# Substitutions in a minibinder against a Leptospira wolffii GIY-YIG protein

The target is a GIY-YIG domain-containing protein from Leptospira wolffii.

Target sequence: MASNYNGEEIPAFSEIIDSAKTNINKVKIGEYGFFQFYKENGKEYSLYLSNLNPSVKLDHESKKDFKGLYILSDEGVVQYVGISKNVLLRIKQHFVSNSHYSASLVYLMALKEHEDSERAKGKNEKYKYKDLRKDLPNFDDFRKIQQEVMRDRWRISFIPEEKSFHLHVLETYAACELKAKWNSFQTH

Starting binder sequence: MGKYIDEEIFQILVDVVKEAMEMGFSKEFVFTLFRKFAGEFIDSEENLEEVMKYFEKVYEELKKSL

A model of the two together, with the target as the first chain:
């Protein structure tokens, strides 16, 4: 049953989840490579939209990005699912940024690597994610290597979706249904 | 609950995730989704945690009726 808030109709969950299922069934996992959208230009990566599927409608105002869900995969295995008001910018942040705030997925990977290394040394203390965000040992070295692998090998898919409730359901459903490796962490 | 989130919004969000419960989605899915929905209306992590504690009680009551 639909509900209303501030004059807007909130669709029934059955309708929202059916939309999510349809989108996930249609998406082409691994459709794009990073270098189809970003060209290295000196120290920067410039956005290049000519390879974008024509069915993807860009944001009306900016004409350079869109709100939606993105799916990151490695050789067909889904690694991460996320949402953003600016999907292309968010992808750049994961793949290129040197900030652990912006490259949050690589930070999660680095944290896991650090915890595994400490466990192998016989240390069983869990690190609070907040306490380690800026001080994670070897993050810069790990990040550079991992981001190079991602840019070279990982693939990108996305699903435009402007409606926030639909997008939240889509994200949650996609993470579960596609068995996204890194979505068990809530680091956004 | 009114001091953390509008009670009308809270009930709307509960009704949406109750449908997910009725369709057989797991506790983890329901809690993850509810937290994301509530986050659209709550900026404070502290307030969000209070709402999630209250939602846990509501969830357990709903589960008994299913």
């Amino acid at each position: 049953m639909a509900s209303n808030y501030n004059g807007e109709e909130i669709p029934a969950f059955s309708e929202i989840i059916d939309s999510a299922k349809t989108n996930i069934n249609k998406v082409k996992i691994g459709e794009y490579g990073f270098f189809q959208f970003y060209k290295e230009n000196g120290k920067e990566y410039s956005l290049y939209l000519s390879n974008l599927n024509p069915s993807v409608k860009l944001d009306h105002e900016s004409k350079k990005d869109f709100k939606g869900l993105y799916i990151l995969s490695d050789e067909g295995v889904v690694q991460y699912v996320g949402i953003s008001k600016n999907v292309l910018l968010r992808i750049k942040q994961h793949f290129v940024s040197n900030s652990h705030y912006s490259a949050s997925l690589v930070y999660l990977m680095a944290l896991k690597e650090h915890e595994d290394s400490e466990r192998a040394k016989g240390k069983n203390e869990k690190y609070k994610y907040k306490d380690l965000r800026k001080d994670l040992p070897n993050f810069d070295d790990f990040r550079k290597i991992q981001q190079e692998v991602m840019r070279d090998r990982w693939r990108i898919s996305f699903i435009p979706e402007e409606k926030s409730f639909h997008l939240h359901v889509l994200e949650t459903y996609a993470a579960c249904e596609l068995k996204a490796k890194w979505n068990s962490f809530q680091t956004h | 609950m009114g001091k953390y989130i509008d009670e009308e919004i809270f009930q709307i969000l509960v009704d949406v995730v109750k449908e997910a419960m009725e369709m057989g989605f797991s506790k983890e899915f329901v809690f993850t989704l509810f937290r994301k929905f509530a986050g659209e209306f709550i900026d404070s992590e502290e307030n969000l945690e209070e709402v999630m504690k209250y939602f846990e009680k509501v969830y357990e009551e709903l589960k008994k009726s299913l």

All structures and binding outcomes described here are computed predictions, not measurements.

## I9L/R35D

Relative to the starting design, I9L/R35D is predicted to make binding neither stronger nor weaker. In binder helix 1, leucine 9 lies against target Y5 as isoleucine did, and binder I12 picks up target I10. Position 35, in helix 2, has no steady partner with either charge, which may explain why the reversal is tolerated. The starting design remains the running best.

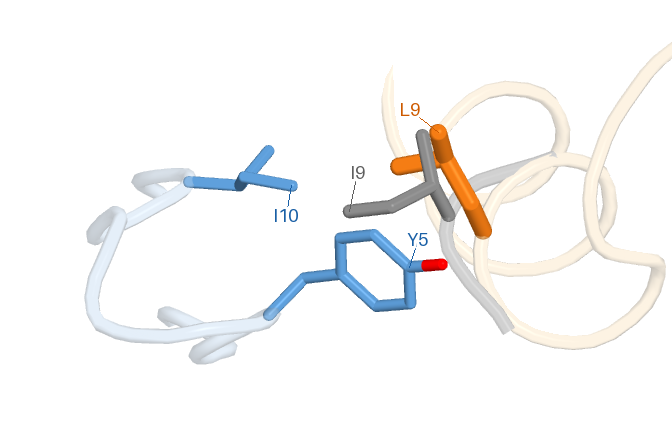
I9L beside target Y5 and I10, with the old side chain in gray, the new one in orange and target residues in blue. Dashes in these pictures mark polar contacts in a single prediction; the description keeps to bonds found in a majority of the models.

## I12V/F29L

Predicted binding deteriorates sharply after I12V/F29L. Binder F29, in helix 2, rests against target F13, T172 and Y173; leucine keeps T172 but trades the other partners for C176 and F185. Valine 12 exchanges target Y5 for I10. Lost packing against these aromatic rings is a plausible cause, though either substitution could be responsible.

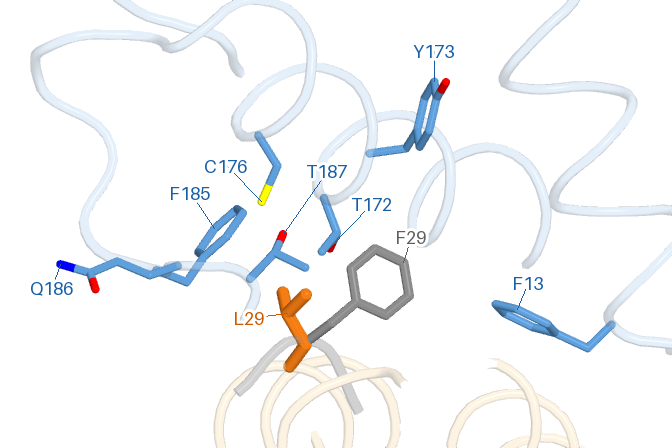
F29L among target F13, T172, Y173, C176 and F185.

## L13F/L33F/F41W

The L13F/L33F/F41W variant is expected to lose much of its affinity. In the running best, binder L13 meets target F165, binder L33 meets target F13, H168 and V169, and binder F41 meets target Y5 and F165. Each side chain grows, so crowding is a reasonable guess, but the variant cannot be placed reliably enough to show it.

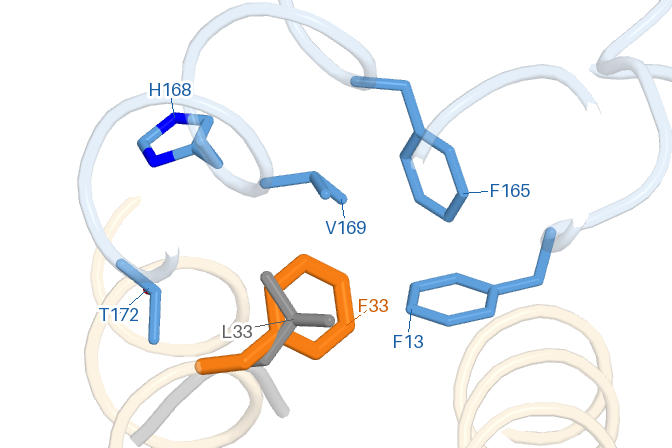
L33F with target F13, F165, H168, V169 and T172.

## I12L/L33Y/E40S

Relative to the running best, I12L/L33Y/E40S weakens the modelled interaction. Binder E40, in helix 2, hydrogen-bonds to target H168, which the short serine only grazes. Tyrosine 33 gives up target F13 for T172, and leucine 12 shifts from target S3 to I10 while keeping Y5. The missing hydrogen bond may contribute, as may the bulkier, more polar ring at 33.

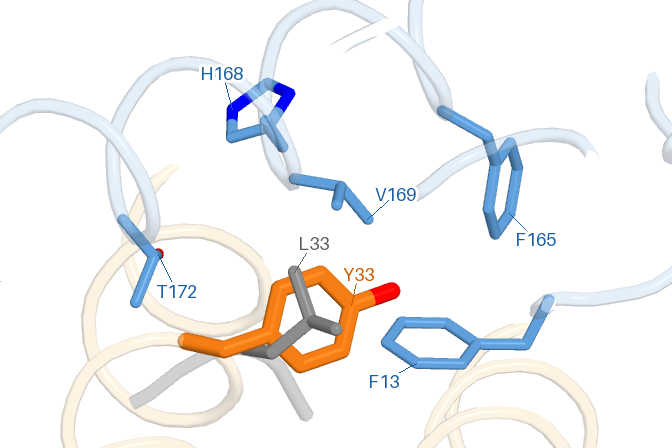
L33Y alongside target F13, H168, V169 and T172.

## E19Q/F37L/E56K

Computed binding improves after E19Q/F37L/E56K, and this variant becomes the running best. Glutamine 19, in helix 1, keeps the hydrogen bond to the backbone of target F13 but drops the one to M1. Leucine 37, in helix 2, holds target F165 and H168 while releasing V169, and lysine 56, in helix 3, just brushes target H188.

Elsewhere, binder F31 now meets target Q186 and H188, and binder K27 also reaches H188, while some packing on target F13 and H168 disappears. The smaller residue at 37 may let helix 2 settle toward the target's C-terminal loop, but no substitution can be credited individually.

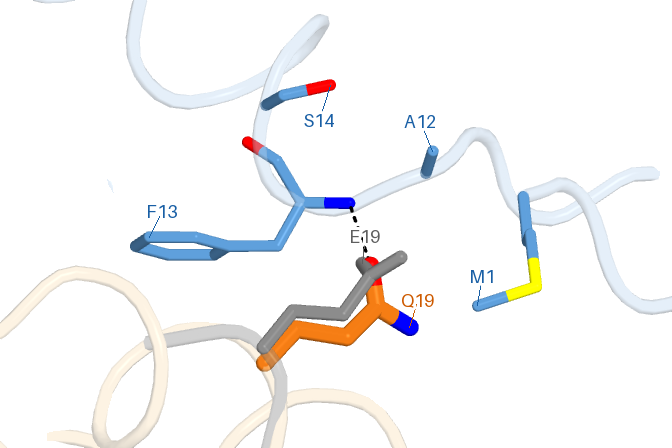
E19Q near target M1, A12, F13 and S14.

## D6L/F29N/R35N

The D6L/F29N/R35N variant is predicted to suffer a large loss of affinity. Leucine cannot make the side-chain hydrogen bond that binder loop residue D6 can offer target Y5, and asparagine 29 puts a small amide where a ring covered target F13, T172 and Y173. Binder R35 only skimmed target Q186. No dependable complex emerges, so suspecting the lost ring is an inference.

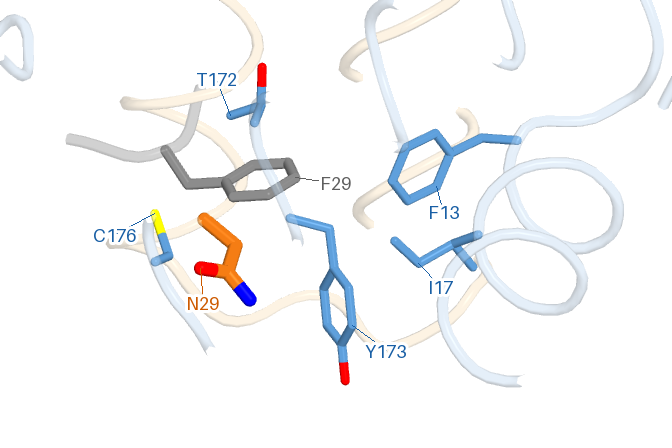
F29N, with the variant laid onto the earlier design's pose, near target F13, T172 and Y173.

## E8R/K27G

E8R/K27G makes the predicted interaction weaker than that of the running best. Binder E8, in helix 1, leans on target Y5, whereas arginine finds no lasting partner. In helix 2, K27 lies against target H188, while glycine comes only marginally near Q186 and H188. Beyond this lost packing, glycine's flexibility may loosen the start of the helix.

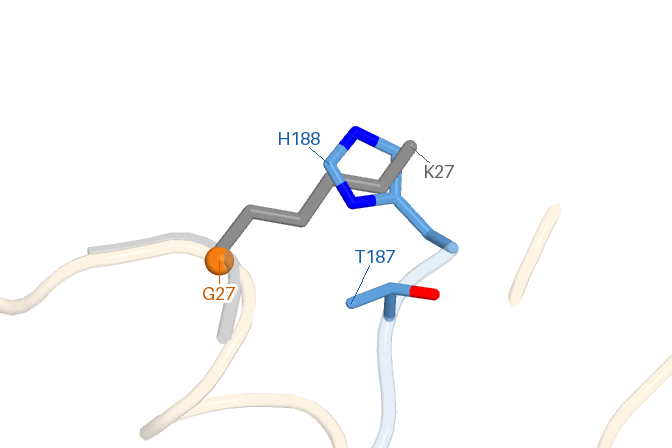
K27G next to target T187 and H188.

## L33Y/R35M/E40R

Modelled binding falls steeply after L33Y/R35M/E40R. All these positions are in binder helix 2, where L33 fitted against target H168, V169 and T172, R35 grazed target Q186, and E40 hydrogen-bonded to target H168. The new arrangement is too uncertain to read. Tyrosine 33 again appears in a poorer variant, hinting that this site has little room for a large ring.

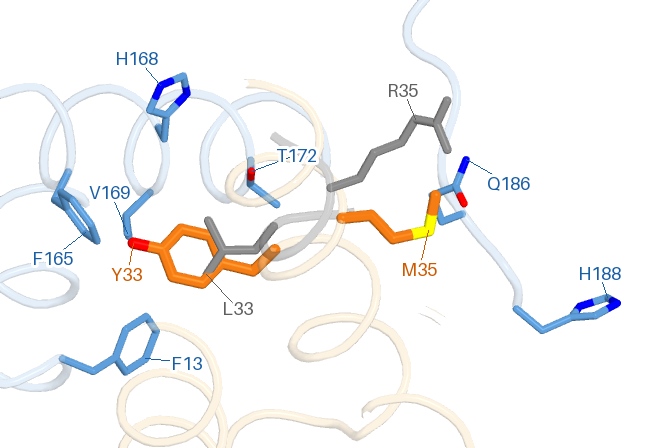
L33Y and R35M, superimposed on the earlier design's pose, with target H168, V169, T172 and Q186.

## D15N/E28N/K36A

The D15N/E28N/K36A variant is expected to keep roughly the affinity of the running best, and is not carried forward. Binder position 15 has no steady contact before or after. Asparagine 28, in helix 2, stays on target F185, adds a hydrogen bond to its backbone and reaches T187. Alanine 36 touches target H168 but forfeits the salt bridge to E171, and some contacts with target Q186 and H188 go too. Gains and losses may cancel.

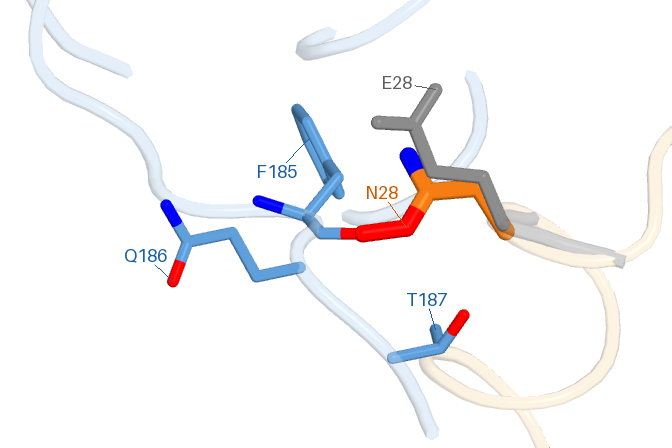
E28N beside target F185, Q186 and T187.

## F31L/L33K

Compared with the running best, F31L/L33K makes the computed interaction far weaker. Binder F31 had covered target Q186 and H188, and L33 had nestled against target H168, V169 and T172. The variant has no trustworthy placement. Burying a lysine charge at 33 would probably be costly, although losing the ring at 31 could also matter.

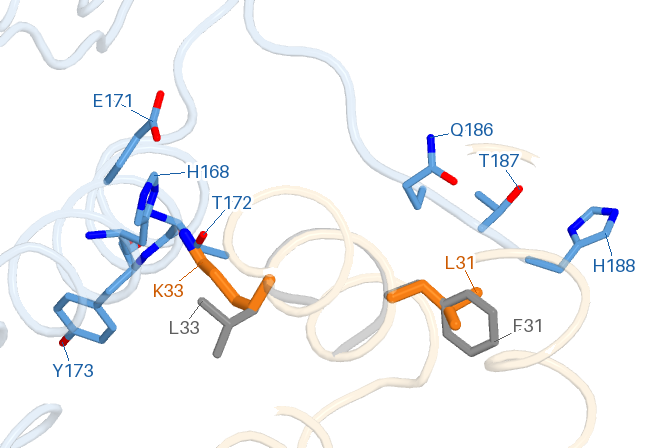
L33K and F31L, overlaid on the earlier design's pose, with target H168, T172, Q186 and H188.

## I9E/L13H/E28I

Predicted binding deteriorates greatly after I9E/L13H/E28I. Binder I9, L13 and E28 had rested on target Y5, F165 and F185, respectively, and where their replacements sit is unresolved. The helix 1 substitutions present charged or polar groups to aromatic rings, a likely penalty, but the effect of E28I cannot be separated from theirs.

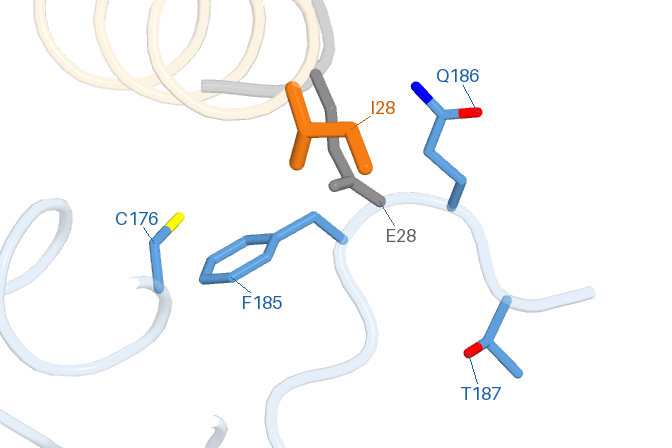
E28I with target C176, F185, Q186 and T187.

## K27N/E40L

The K27N/E40L variant is expected to lose affinity. Asparagine 27 exchanges packing on target H188 for a hydrogen bond to the backbone of T187. Leucine 40 still touches target H168 but cannot hydrogen-bond to it, and binder I12 and L33 lose target Y5 and H168, respectively. Together with the E40S variant, this suggests that a polar link from position 40 is useful.

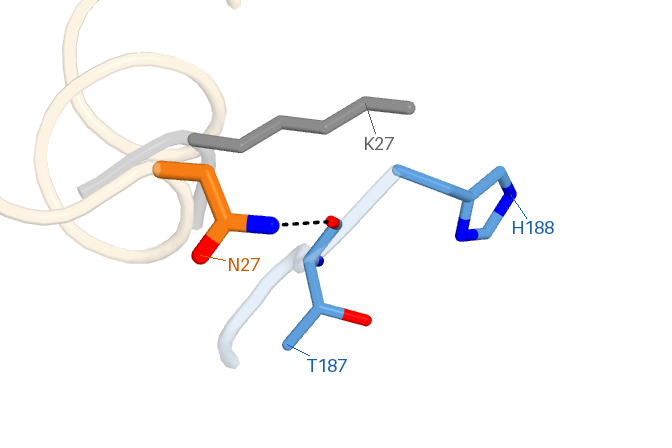
K27N near target T187 and H188.

## I12T/F29Y

Relative to the running best, I12T/F29Y makes the modelled interaction much weaker. Threonine 12 leaves target Y5 and hardly reaches I10, and binder I9 loses Y5 as well. Tyrosine 29 retains target F13, T172 and Y173, so the contacts reveal no fault there. The cost may come from loosening helix 1, from burying the tyrosine hydroxyl, or from both.

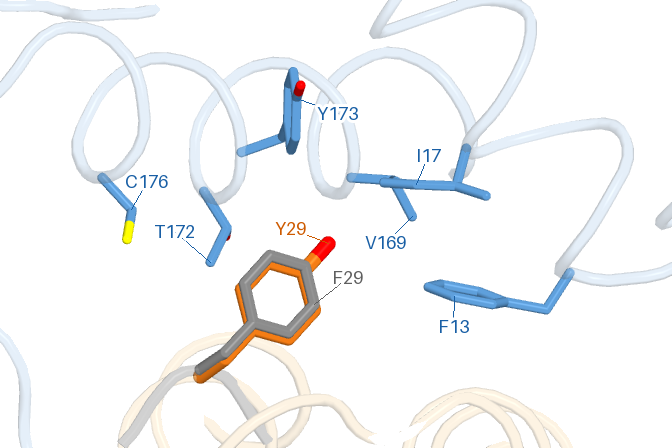
F29Y among target F13, I17, T172 and Y173.

## L13N/E28D/L33K

Computed binding drops heavily after L13N/E28D/L33K. The binder leucines that faced target F165 and the H168, V169 and T172 patch become polar or charged, while the acid next to target F185 shortens. The prediction settles on no clear binding mode. Like the earlier L13H and L33K variants, this one points to a need for nonpolar side chains at 13 and 33.

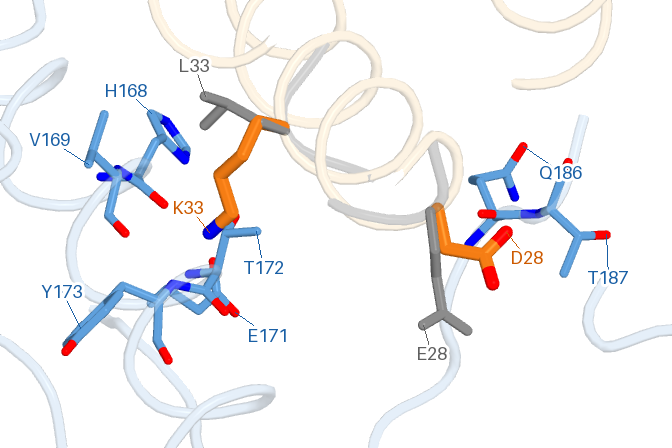
L33K and E28D, mapped onto the earlier design's pose, with target H168, V169, T172 and T187.

## F29Y/F31G/R35Y

The F29Y/F31G/R35Y variant is predicted to lose a great deal of affinity. Tyrosine 29 keeps target T172 and Y173 but swaps F13 for C176. Glycine 31 abandons target Q186 and H188, and binder T32 loses its hydrogen bond to the Q186 backbone. Tyrosine 35 does reach target H188, apparently too little to offset the lost packing and a glycine within helix 2.

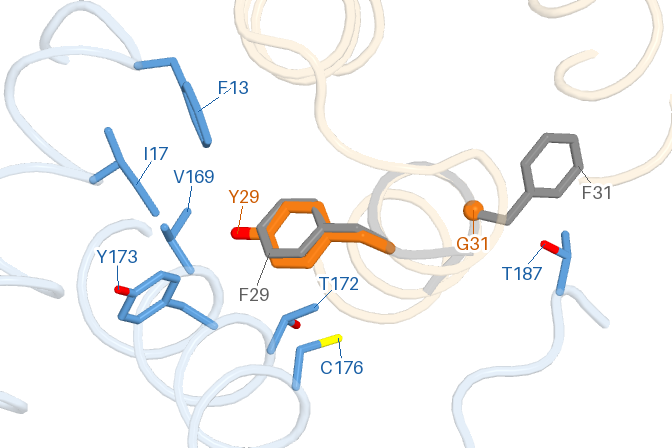
F29Y and F31G with target F13, T172, Y173, C176 and T187.

## R35K/E40R

R35K/E40R leaves the predicted interaction about as strong as before, so the running best stands. Lysine 35 skims target Q186 just as arginine did. Arginine 40 still lies against target H168 but hydrogen-bonds to S164 instead. Keeping a hydrogen bond may thus matter more here than the sign of the charge, and E40R alone is unlikely to explain the L33Y/R35M/E40R result.

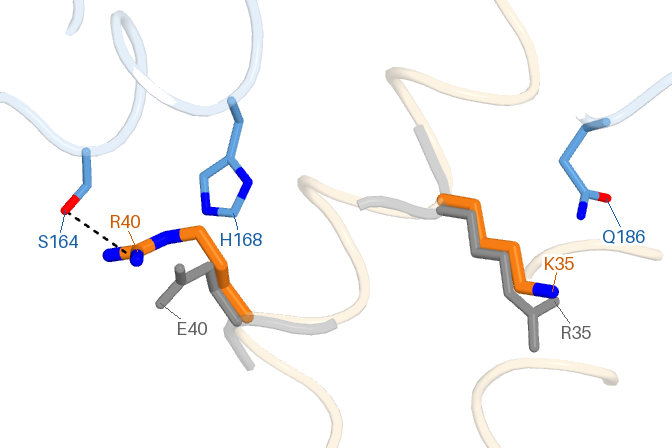
E40R and R35K beside target S164, H168 and Q186.

## E28I/E40D

Modelled binding improves after E28I/E40D, making this variant the running best. Isoleucine 28 sits on target F185 as glutamate did, and aspartate 40 preserves both packing and the hydrogen bond with target H168. Binder M52, in helix 3, gains target Q186, while binder K27 leaves H188. A nonpolar side chain may suit F185 better, and the shorter acid may be easier to hold in place, but such similar contacts do not settle the cause. The earlier I9E/L13H/E28I result now looks more attributable to its helix 1 substitutions.

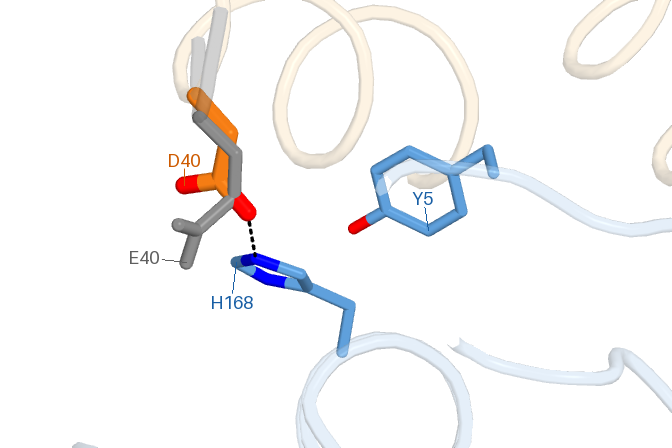
E40D with target Y5 and H168.

## E19Q/E28I/F37L/E40D/E56K and the target's preferences

The overall best design combines E19Q/F37L/E56K with E28I/E40D. It is predicted to bind better than the starting design, and its interface is modelled with confidence.

Final binder sequence: MGKYIDEEIFQILVDVVKQAMEMGFSKIFVFTLFRKLAGDFIDSEENLEEVMKYFKKVYEELKKSL

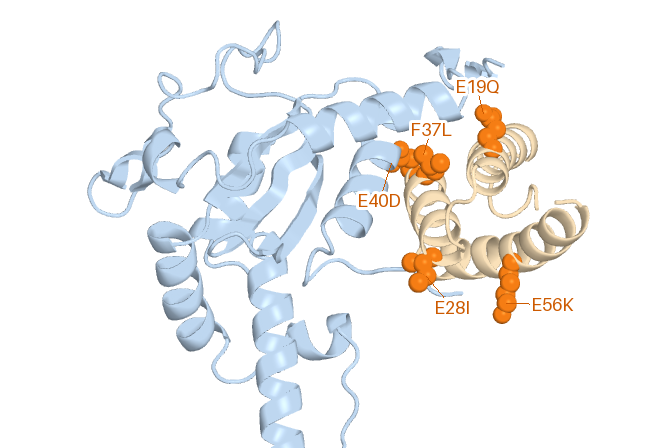
The whole final complex, with the target in pale blue, the binder in pale orange and side chains that differ from the start as orange spheres.

The predictions favor a closely fitted nonpolar center on binder helix 2: phenylalanine at 29 against target F13, T172 and Y173, leucine at 33 against target H168, V169 and T172, and leucine at 37 against target F165 and H168. Every variant that replaces F29 or L33 fares worse, though always with other substitutions present. Binder A20, M23 and F25, never varied, join Q19 around target F13, while binder V16 and F41 cover target F165 and Y5, respectively. Aliphatic residues also seem preferred at binder 9, 12 and 13, although of these only I12 contacts the target in the final complex.

Around that center, the predictions favor engaging the target's C-terminal loop, with binder I28 on F185, binder F31 on Q186 and H188, and hydrogen bonds from binder T32 and R35 to Q186. Binder position 40 appears to want a side chain that can hydrogen-bond at or near target H168. The salt bridge from binder K36 to target E171 seems dispensable, at least alongside other substitutions.

The predictions argue against polar or charged residues in the nonpolar center, larger rings at binder 13 and 33, glycine in helix 2, and side chains at 40 that leave no hydrogen bond to the target.